# Tuning a helical minibinder against MecI

The target was MecI, a methicillin resistance regulatory protein from Tissierellales.

Target sequence: MRLSNSELNVMEVIWNEKYINERNEIQALEVAKVLEKELGWKRNTTYTVLKKLIDKGAIERYYPNYTIKPLVSKEEIAITETERLIDGIFKGSAINYLSTFLSTKKLSSKDIEEIKKMLDKLDKA

Starting binder, 65 residues: MTRDQRSLREIALLLRSAAASLSRAANNGSASAEQMRDALDFADWDLDDAIDITRRLRRRLRREQ

Predicted complex (target, then binder):
Amino acid sequence: MRLSNSELNVMEVIWNEKYINERNEIQALEVAKVLEKELGWKRNTTYTVLKKLIDKGAIERYYPNYTIKPLVSKEEIAITETERLIDGIFKGSAINYLSTFLSTKKLSSKDIEEIKKMLDKLDKA
Amino acid sequence: MTRDQRSLREIALLLRSAAASLSRAANNGSASAEQMRDALDFADWDLDDAIDITRRLRRRLRREQ
Repeated sequence: MRLSNSELNVMEVIWNEKYINERNEIQALEVAKVLEKELGWKRNTTYTVLKKLIDKGAIERYYPNYTIKPLVSKEEIAITETERLIDGIFKGSAINYLSTFLSTKKLSSKDIEEIKKMLDKLDKA
Repeated sequence: MTRDQRSLREIALLLRSAAASLSRAANNGSASAEQMRDALDFADWDLDDAIDITRRLRRRLRREQ
């Protein structure tokens, strides 16, 4: 499943524990209010994107109060897009992907340190 | 259930949802102006969706006759 930048903006609200309830649900009006405040989106823009997300199967709507639940996690979307890039452009080579990313991305010292910690953890597993 | 029957069911669910939003605000004796505007916004979007599905379904049914 591929999401546009606008769709990801909406999903980041729906995935955010700050806004969702105990059942991992949020009302569409609350999503619209958050995006209006944070990004200046008109409420109708938010509802148009929510309809696209429903059509893609990324979220589910419950009645009557337009309550929304995510059907995909942020991790699932990230994994799917990474696999698509590796399989397509990098022809299944995760090493080529990592080499390209690390050689072109300007990483902070903190970022590099966290990557080293992640690699150390994989070695000990 | 056919595709057209599912469309009729969705129209009905959208109309119920719009009615529920409006009824909650109308029946709340202490509803603020903001709460009434929120109810109208929510209902408007459900009604717009219902009208859109209705128009598409009518066009489909006309072609099948």

The binder's first helix lay along a target loop, with Leu13 and Leu14 against the target's Tyr63 and Ser17 against its Pro64. On the second helix, Phe42 met the target's Asn65 and Tyr66, and Trp45 met its Arg43 and Tyr47. Binder aspartates 38, 41, 46 and 49 formed salt bridges along the target's Lys33, Arg43, Arg61 and Lys51.

All structures and outcomes here were computed, and none was confirmed by experiment. Each round's substitutions were made in the best design so far, the parent sequence, and judged against it.

## Round 1: position 48

All told, the variant with serine in place of Asp48 was predicted to bind more strongly. Neither side chain made a lasting contact with the target, so the contacts left the gain unexplained. Ser48 entered the parent sequence.

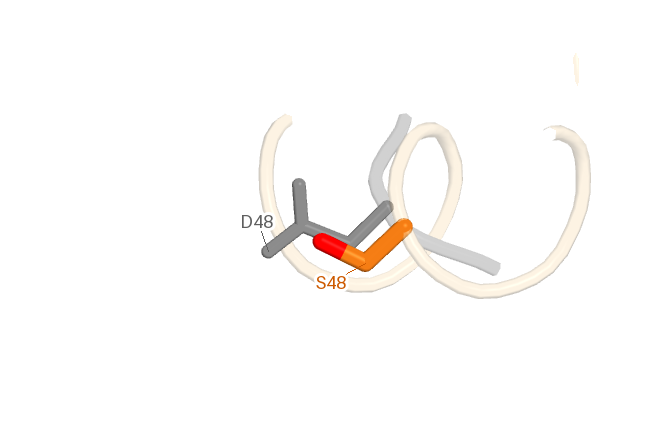
Serine in place of Asp48, with the old side chain gray and the new one orange; target residues, blue in close-ups, are too distant to appear. The close-ups each come from a single predicted structure, whose polar contacts are dashed; the text counts only contacts that most of the models share.

## Round 2: position 45

With methionine in place of Trp45, the binder's predicted hold loosened. Tryptophan had rested against the target's Leu29, Arg43, Tyr47 and Tyr66 and hydrogen-bonded to its Asn44. The variant could not be placed reliably, suggesting that this parent depended on the broad indole ring. Trp45 stayed.

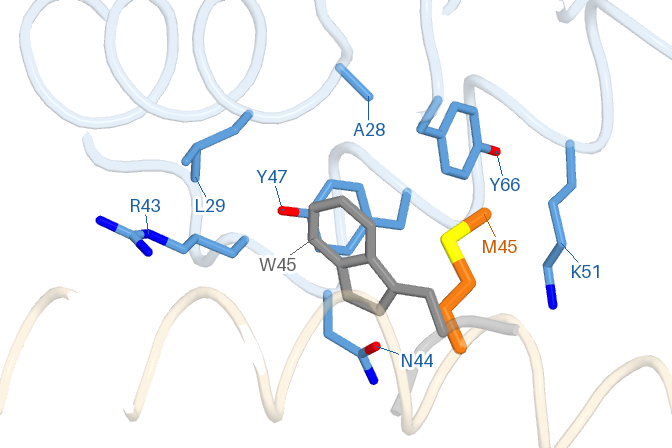
Methionine in place of Trp45, near target Leu29, Arg43, Asn44, Tyr47 and Tyr66.

## Round 3: position 17

Modelling suggested that valine in place of Ser17 left recognition about the same. Valine, lacking a hydroxyl, lost serine's hydrogen bonds to target Arg61 and the Pro64 backbone but still touched Pro64. The binder shifted, and new contacts, such as its Ser21 bonding to target Tyr66, may have offset the losses. Ser17 was kept.

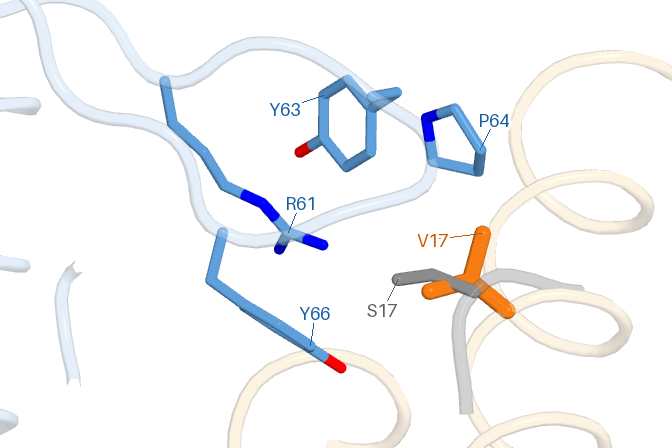
Valine in place of Ser17, near target Arg61, Tyr63, Pro64 and Tyr66.

## Round 4: position 46

When asparagine stood in place of Asp46, the binder was predicted to bind better. The salt bridge to target Arg61 became a hydrogen bond, so a charge was apparently unnecessary here. Other contacts rearranged, with binder Trp45 reaching target Ala28 and binder Asp49 settling against target Tyr47, which may have helped. Asn46 was carried forward.

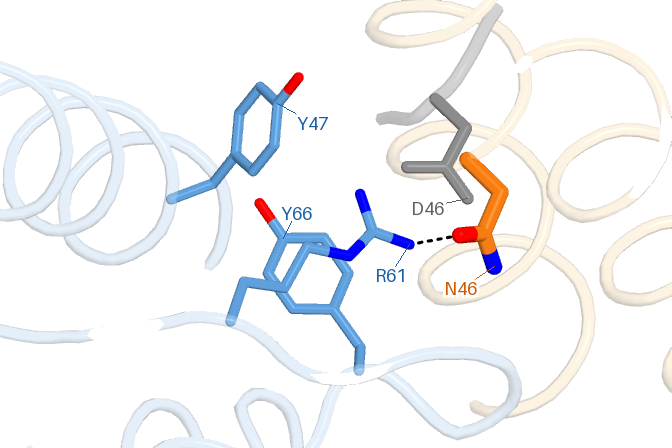
Asparagine in place of Asp46, near target Tyr47, Arg61 and Tyr66.

## Round 5: position 45

Next came leucine in place of Trp45, and predicted binding worsened sharply. Tryptophan had spanned the target from Ala28 and Leu29 to Tyr66, and without it no dependable pose emerged. Leucine is smaller and has no side-chain hydrogen-bond donor, and this parent seemingly could not make up the difference. Trp45 remained.

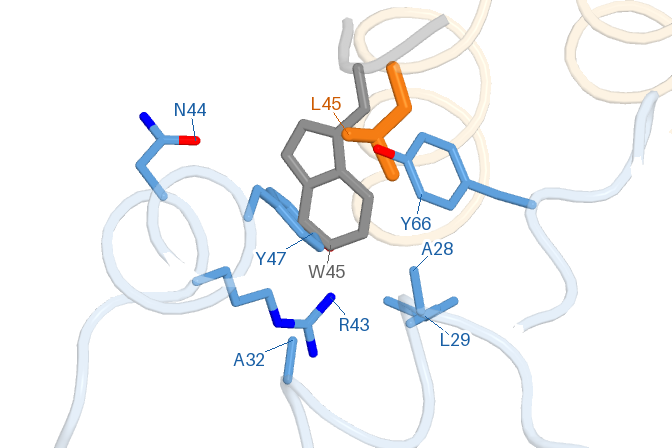
Leucine in place of Trp45, near target Ala28, Leu29, Arg43, Asn44, Tyr47 and Tyr66.

## Round 6: positions 21 and 42

Taken together, alanine in place of Ser21 and leucine in place of Phe42 strengthened predicted binding. Position 21 had no persistent target contact either way, and leucine met target Asn65 and Tyr66 as phenylalanine had. The contacts did not account for the gain, and neither substitution could be credited alone. Both joined the parent sequence.

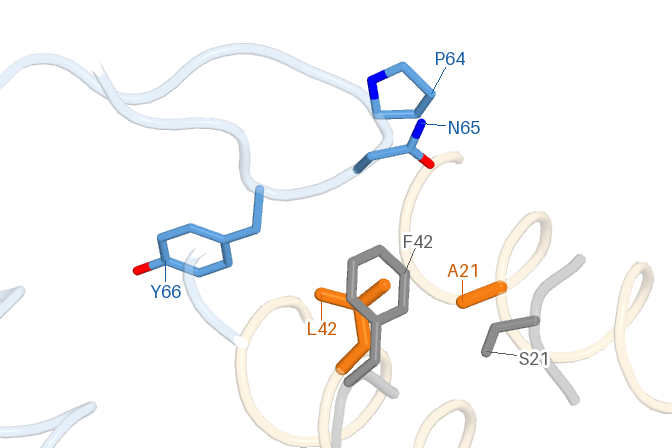
Alanine in place of Ser21 and leucine in place of Phe42, near target Pro64, Asn65 and Tyr66.

## Round 7: positions 34 and 38

With lysines in place of Glu34 and Asp38, the modelled hold loosened greatly. Glu34 had only grazed target Lys33, while Asp38 had formed salt bridges with both Lys33 and Arg43. The variant found no convincing pose, plausibly because positive charges now faced a positive patch. The pair was discarded.

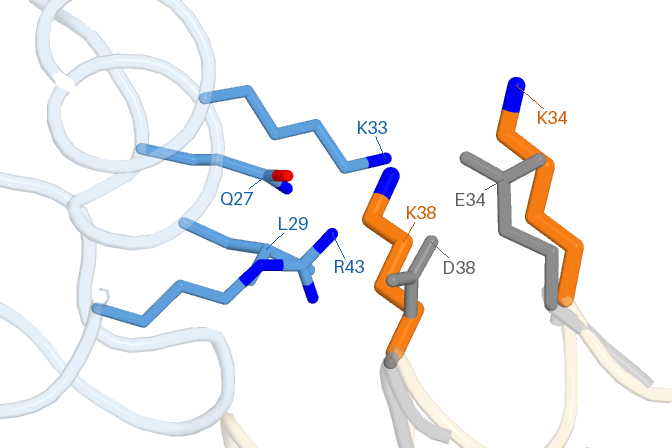
Lysines in place of Glu34 and Asp38, overlaid on the earlier pose near target Leu29, Lys33 and Arg43.

## Round 8: positions 34 and 49

The model suggested that arginine in place of Glu34, with tyrosine in place of Asp49, severely hindered recognition. Asp49 had paired with target Lys51 and Arg61 and hydrogen-bonded to Tyr47 and Tyr66. The variant's placement was uncertain. Losing that carboxylate was a likely cause, although arginine near target Lys33 could also have hurt. Neither was retained.

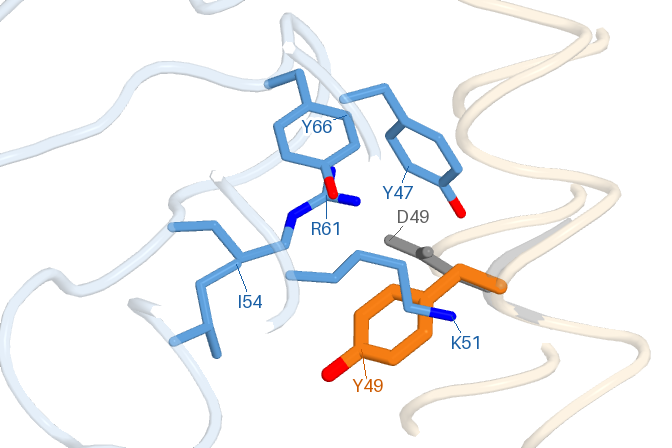
Tyrosine in place of Asp49, overlaid on the earlier pose near target Tyr47, Lys51, Arg61 and Tyr66.

## Round 9: position 20

When aspartate stood in place of Ala20, the binder was expected to bind about equally well. Neither residue engaged the target steadily in this pose, so the added charge presumably had no partner. The parent sequence kept Ala20.

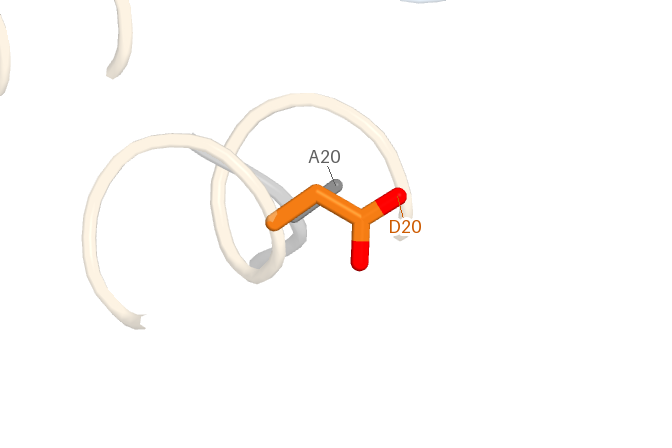
Aspartate in place of Ala20, with no target residue near enough to draw.

## Round 10: positions 17 and 45

This round combined tyrosine in place of Ser17 with leucine in place of Trp45, and predicted binding improved. Tyr17 extended serine's contact with target Pro64 to Tyr63. Leu45 covered less than tryptophan, touching only target Tyr47 and Tyr66, while binder Asp41 gained contact with target Leu29 and a hydrogen bond to Tyr47.

The same leucine had fared badly in round 5, so its effect depended on context. Tyr17 may have supplied a compensating anchor, but Ala21 and Leu42 had also arrived since then. Both new substitutions were carried forward.

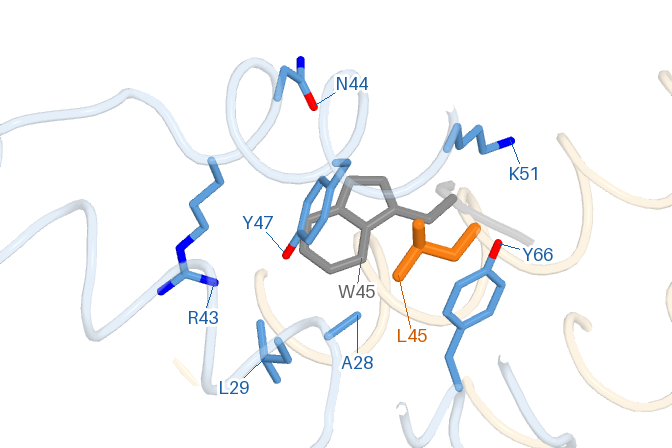
Leucine in place of Trp45, near target Leu29, Arg43, Tyr47 and Tyr66.

## Round 11: position 45

Overall, the variant with tyrosine in place of Leu45 was predicted to bind far more weakly. Leucine had nestled against target Tyr47 and Tyr66, whereas the variant had no trustworthy pose. Since tryptophan had once fitted here, size alone was a poor explanation; tyrosine's shape or hydroxyl may have mismatched this arrangement. Leu45 stayed.

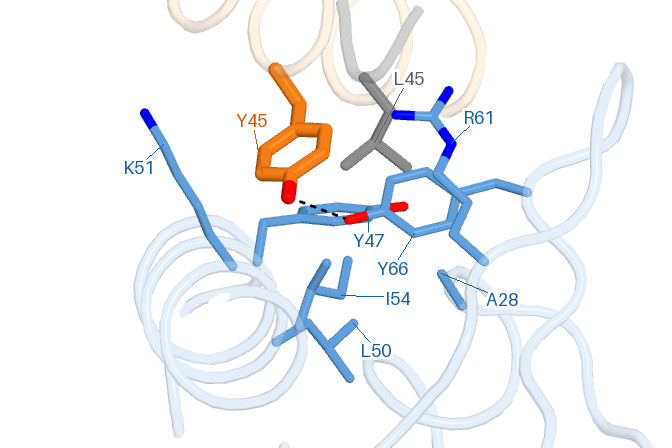
Tyrosine in place of Leu45, near target Tyr47, Lys51, Arg61 and Tyr66.

## Round 12: positions 14 and 46

Given glutamate in place of Leu14 and threonine in place of Asn46, the predicted hold slackened markedly. Glu14 still touched target Tyr63, adding a hydrogen bond to it and a salt bridge to Arg61. The shorter Thr46, however, lost asparagine's hydrogen bond to the target's Pro64 backbone. That loss, or the cost of stripping water from glutamate, may have outweighed the new bonds. Both were dropped.

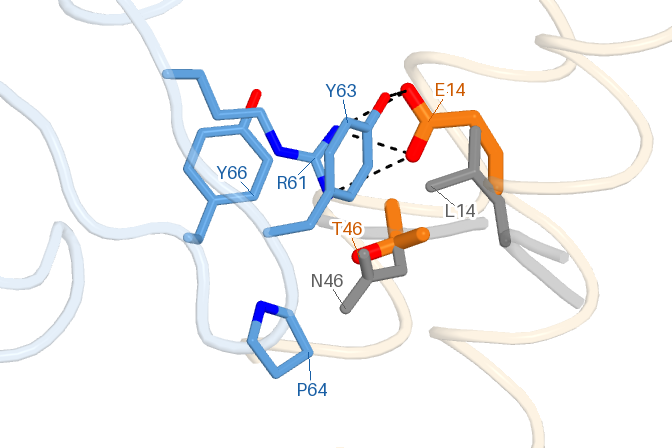
Glutamate in place of Leu14 and threonine in place of Asn46, near target Arg61, Tyr63, Pro64 and Tyr66.

## Round 13: position 15

The model suggested that valine in place of Leu15 had little effect on recognition. Neither residue kept contact with the target, and a new salt bridge between binder Asp52 and target Lys51 brought no evident benefit. Leu15 was retained.

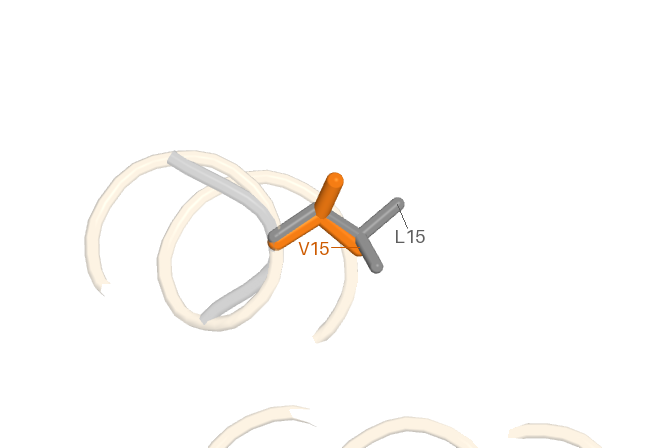
Valine in place of Leu15, with no target residue in range.

## Round 14: positions 24 and 49

When lysine stood in place of Arg24 and asparagine in place of Asp49, the binder was predicted to bind much worse. Arg24 had merely brushed target Asn65. Asp49 had bridged target Lys51 and Arg61 and hydrogen-bonded to Tyr63 and Tyr66, all of which neutral asparagine scarcely reached. The lost charge was the likelier cause, though it was not tested alone. The parent sequence stood.

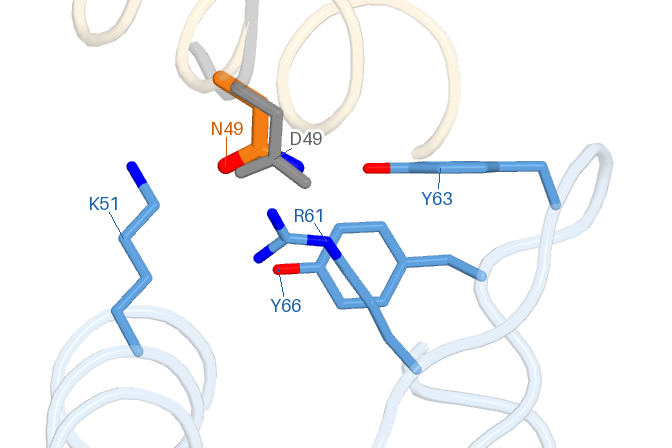
Asparagine in place of Asp49, near target Lys51, Arg61, Tyr63 and Tyr66.

## Round 15: positions 14 and 38

Here the substitutions were serine in place of Leu14 and glutamate in place of Asp38, and computed binding fell steeply. Ser14 traded nonpolar packing on target Tyr63 for a hydrogen bond. The longer Glu38 kept the salt bridge to target Lys33 but lost the one to Arg43. Either change could have been responsible, and neither was kept.

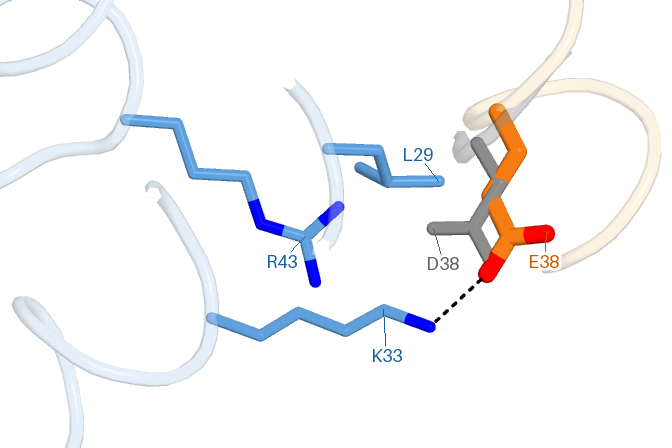
Glutamate in place of Asp38, near target Leu29, Lys33 and Arg43.

## Round 16: position 14

On balance, the variant with tryptophan in place of Leu14 was predicted to bind far more weakly. Tryptophan still lay against target Tyr63, but binder Asn46 lost its hydrogen bond to the target's Pro64 backbone, as in rounds 12 and 15. Leucine may have been the right shape to keep this loop in register. Leu14 stayed.

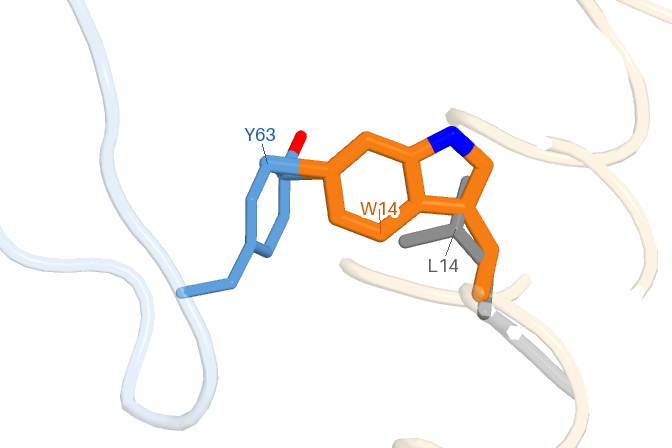
Tryptophan in place of Leu14, beside target Tyr63.

## What the predictions favored

The best design came from round 10 and carried Tyr17, Ala21, Leu42, Leu45, Asn46 and Ser48. It was predicted to bind far better than the start, with a confidently modelled interface.

Final sequence: MTRDQRSLREIALLLRYAAAALSRAANNGSASAEQMRDALDLADLNLSDAIDITRRLRRRLRREQ

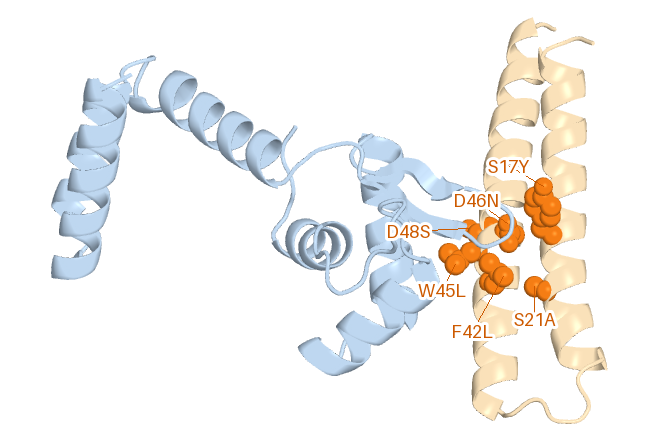
The final complex, with the target pale blue, the binder pale orange and side chains differing from the start as orange spheres.

The predictions favored acidic residues facing the target's positive patches: binder Glu34, Asp38 and Asp41 toward Arg43, Asp38 also toward Lys33, and Asp49 between Lys51 and Arg61. Neutral residues did better than aspartate at binder positions 46 and 48, where asparagine finally bonded to the target's Pro64 backbone and serine to its Lys51.

Packing came from binder Leu14 and Tyr17 on the target's Tyr63–Pro64 loop, Leu42 on its Asn65, and Leu45 on its Tyr47 and Tyr66. Position 45 was sensitive to context, with leucine succeeding only in the company of Tyr17, Ala21 and Leu42.

The predictions argued against tryptophan at binder position 14 and against methionine or tyrosine at 45 in the parents tried. Less cleanly, because these came in pairs, they also disfavored polar residues at 14, threonine at 46, positive charge at 34, and replacing the aspartate at 38 or 49.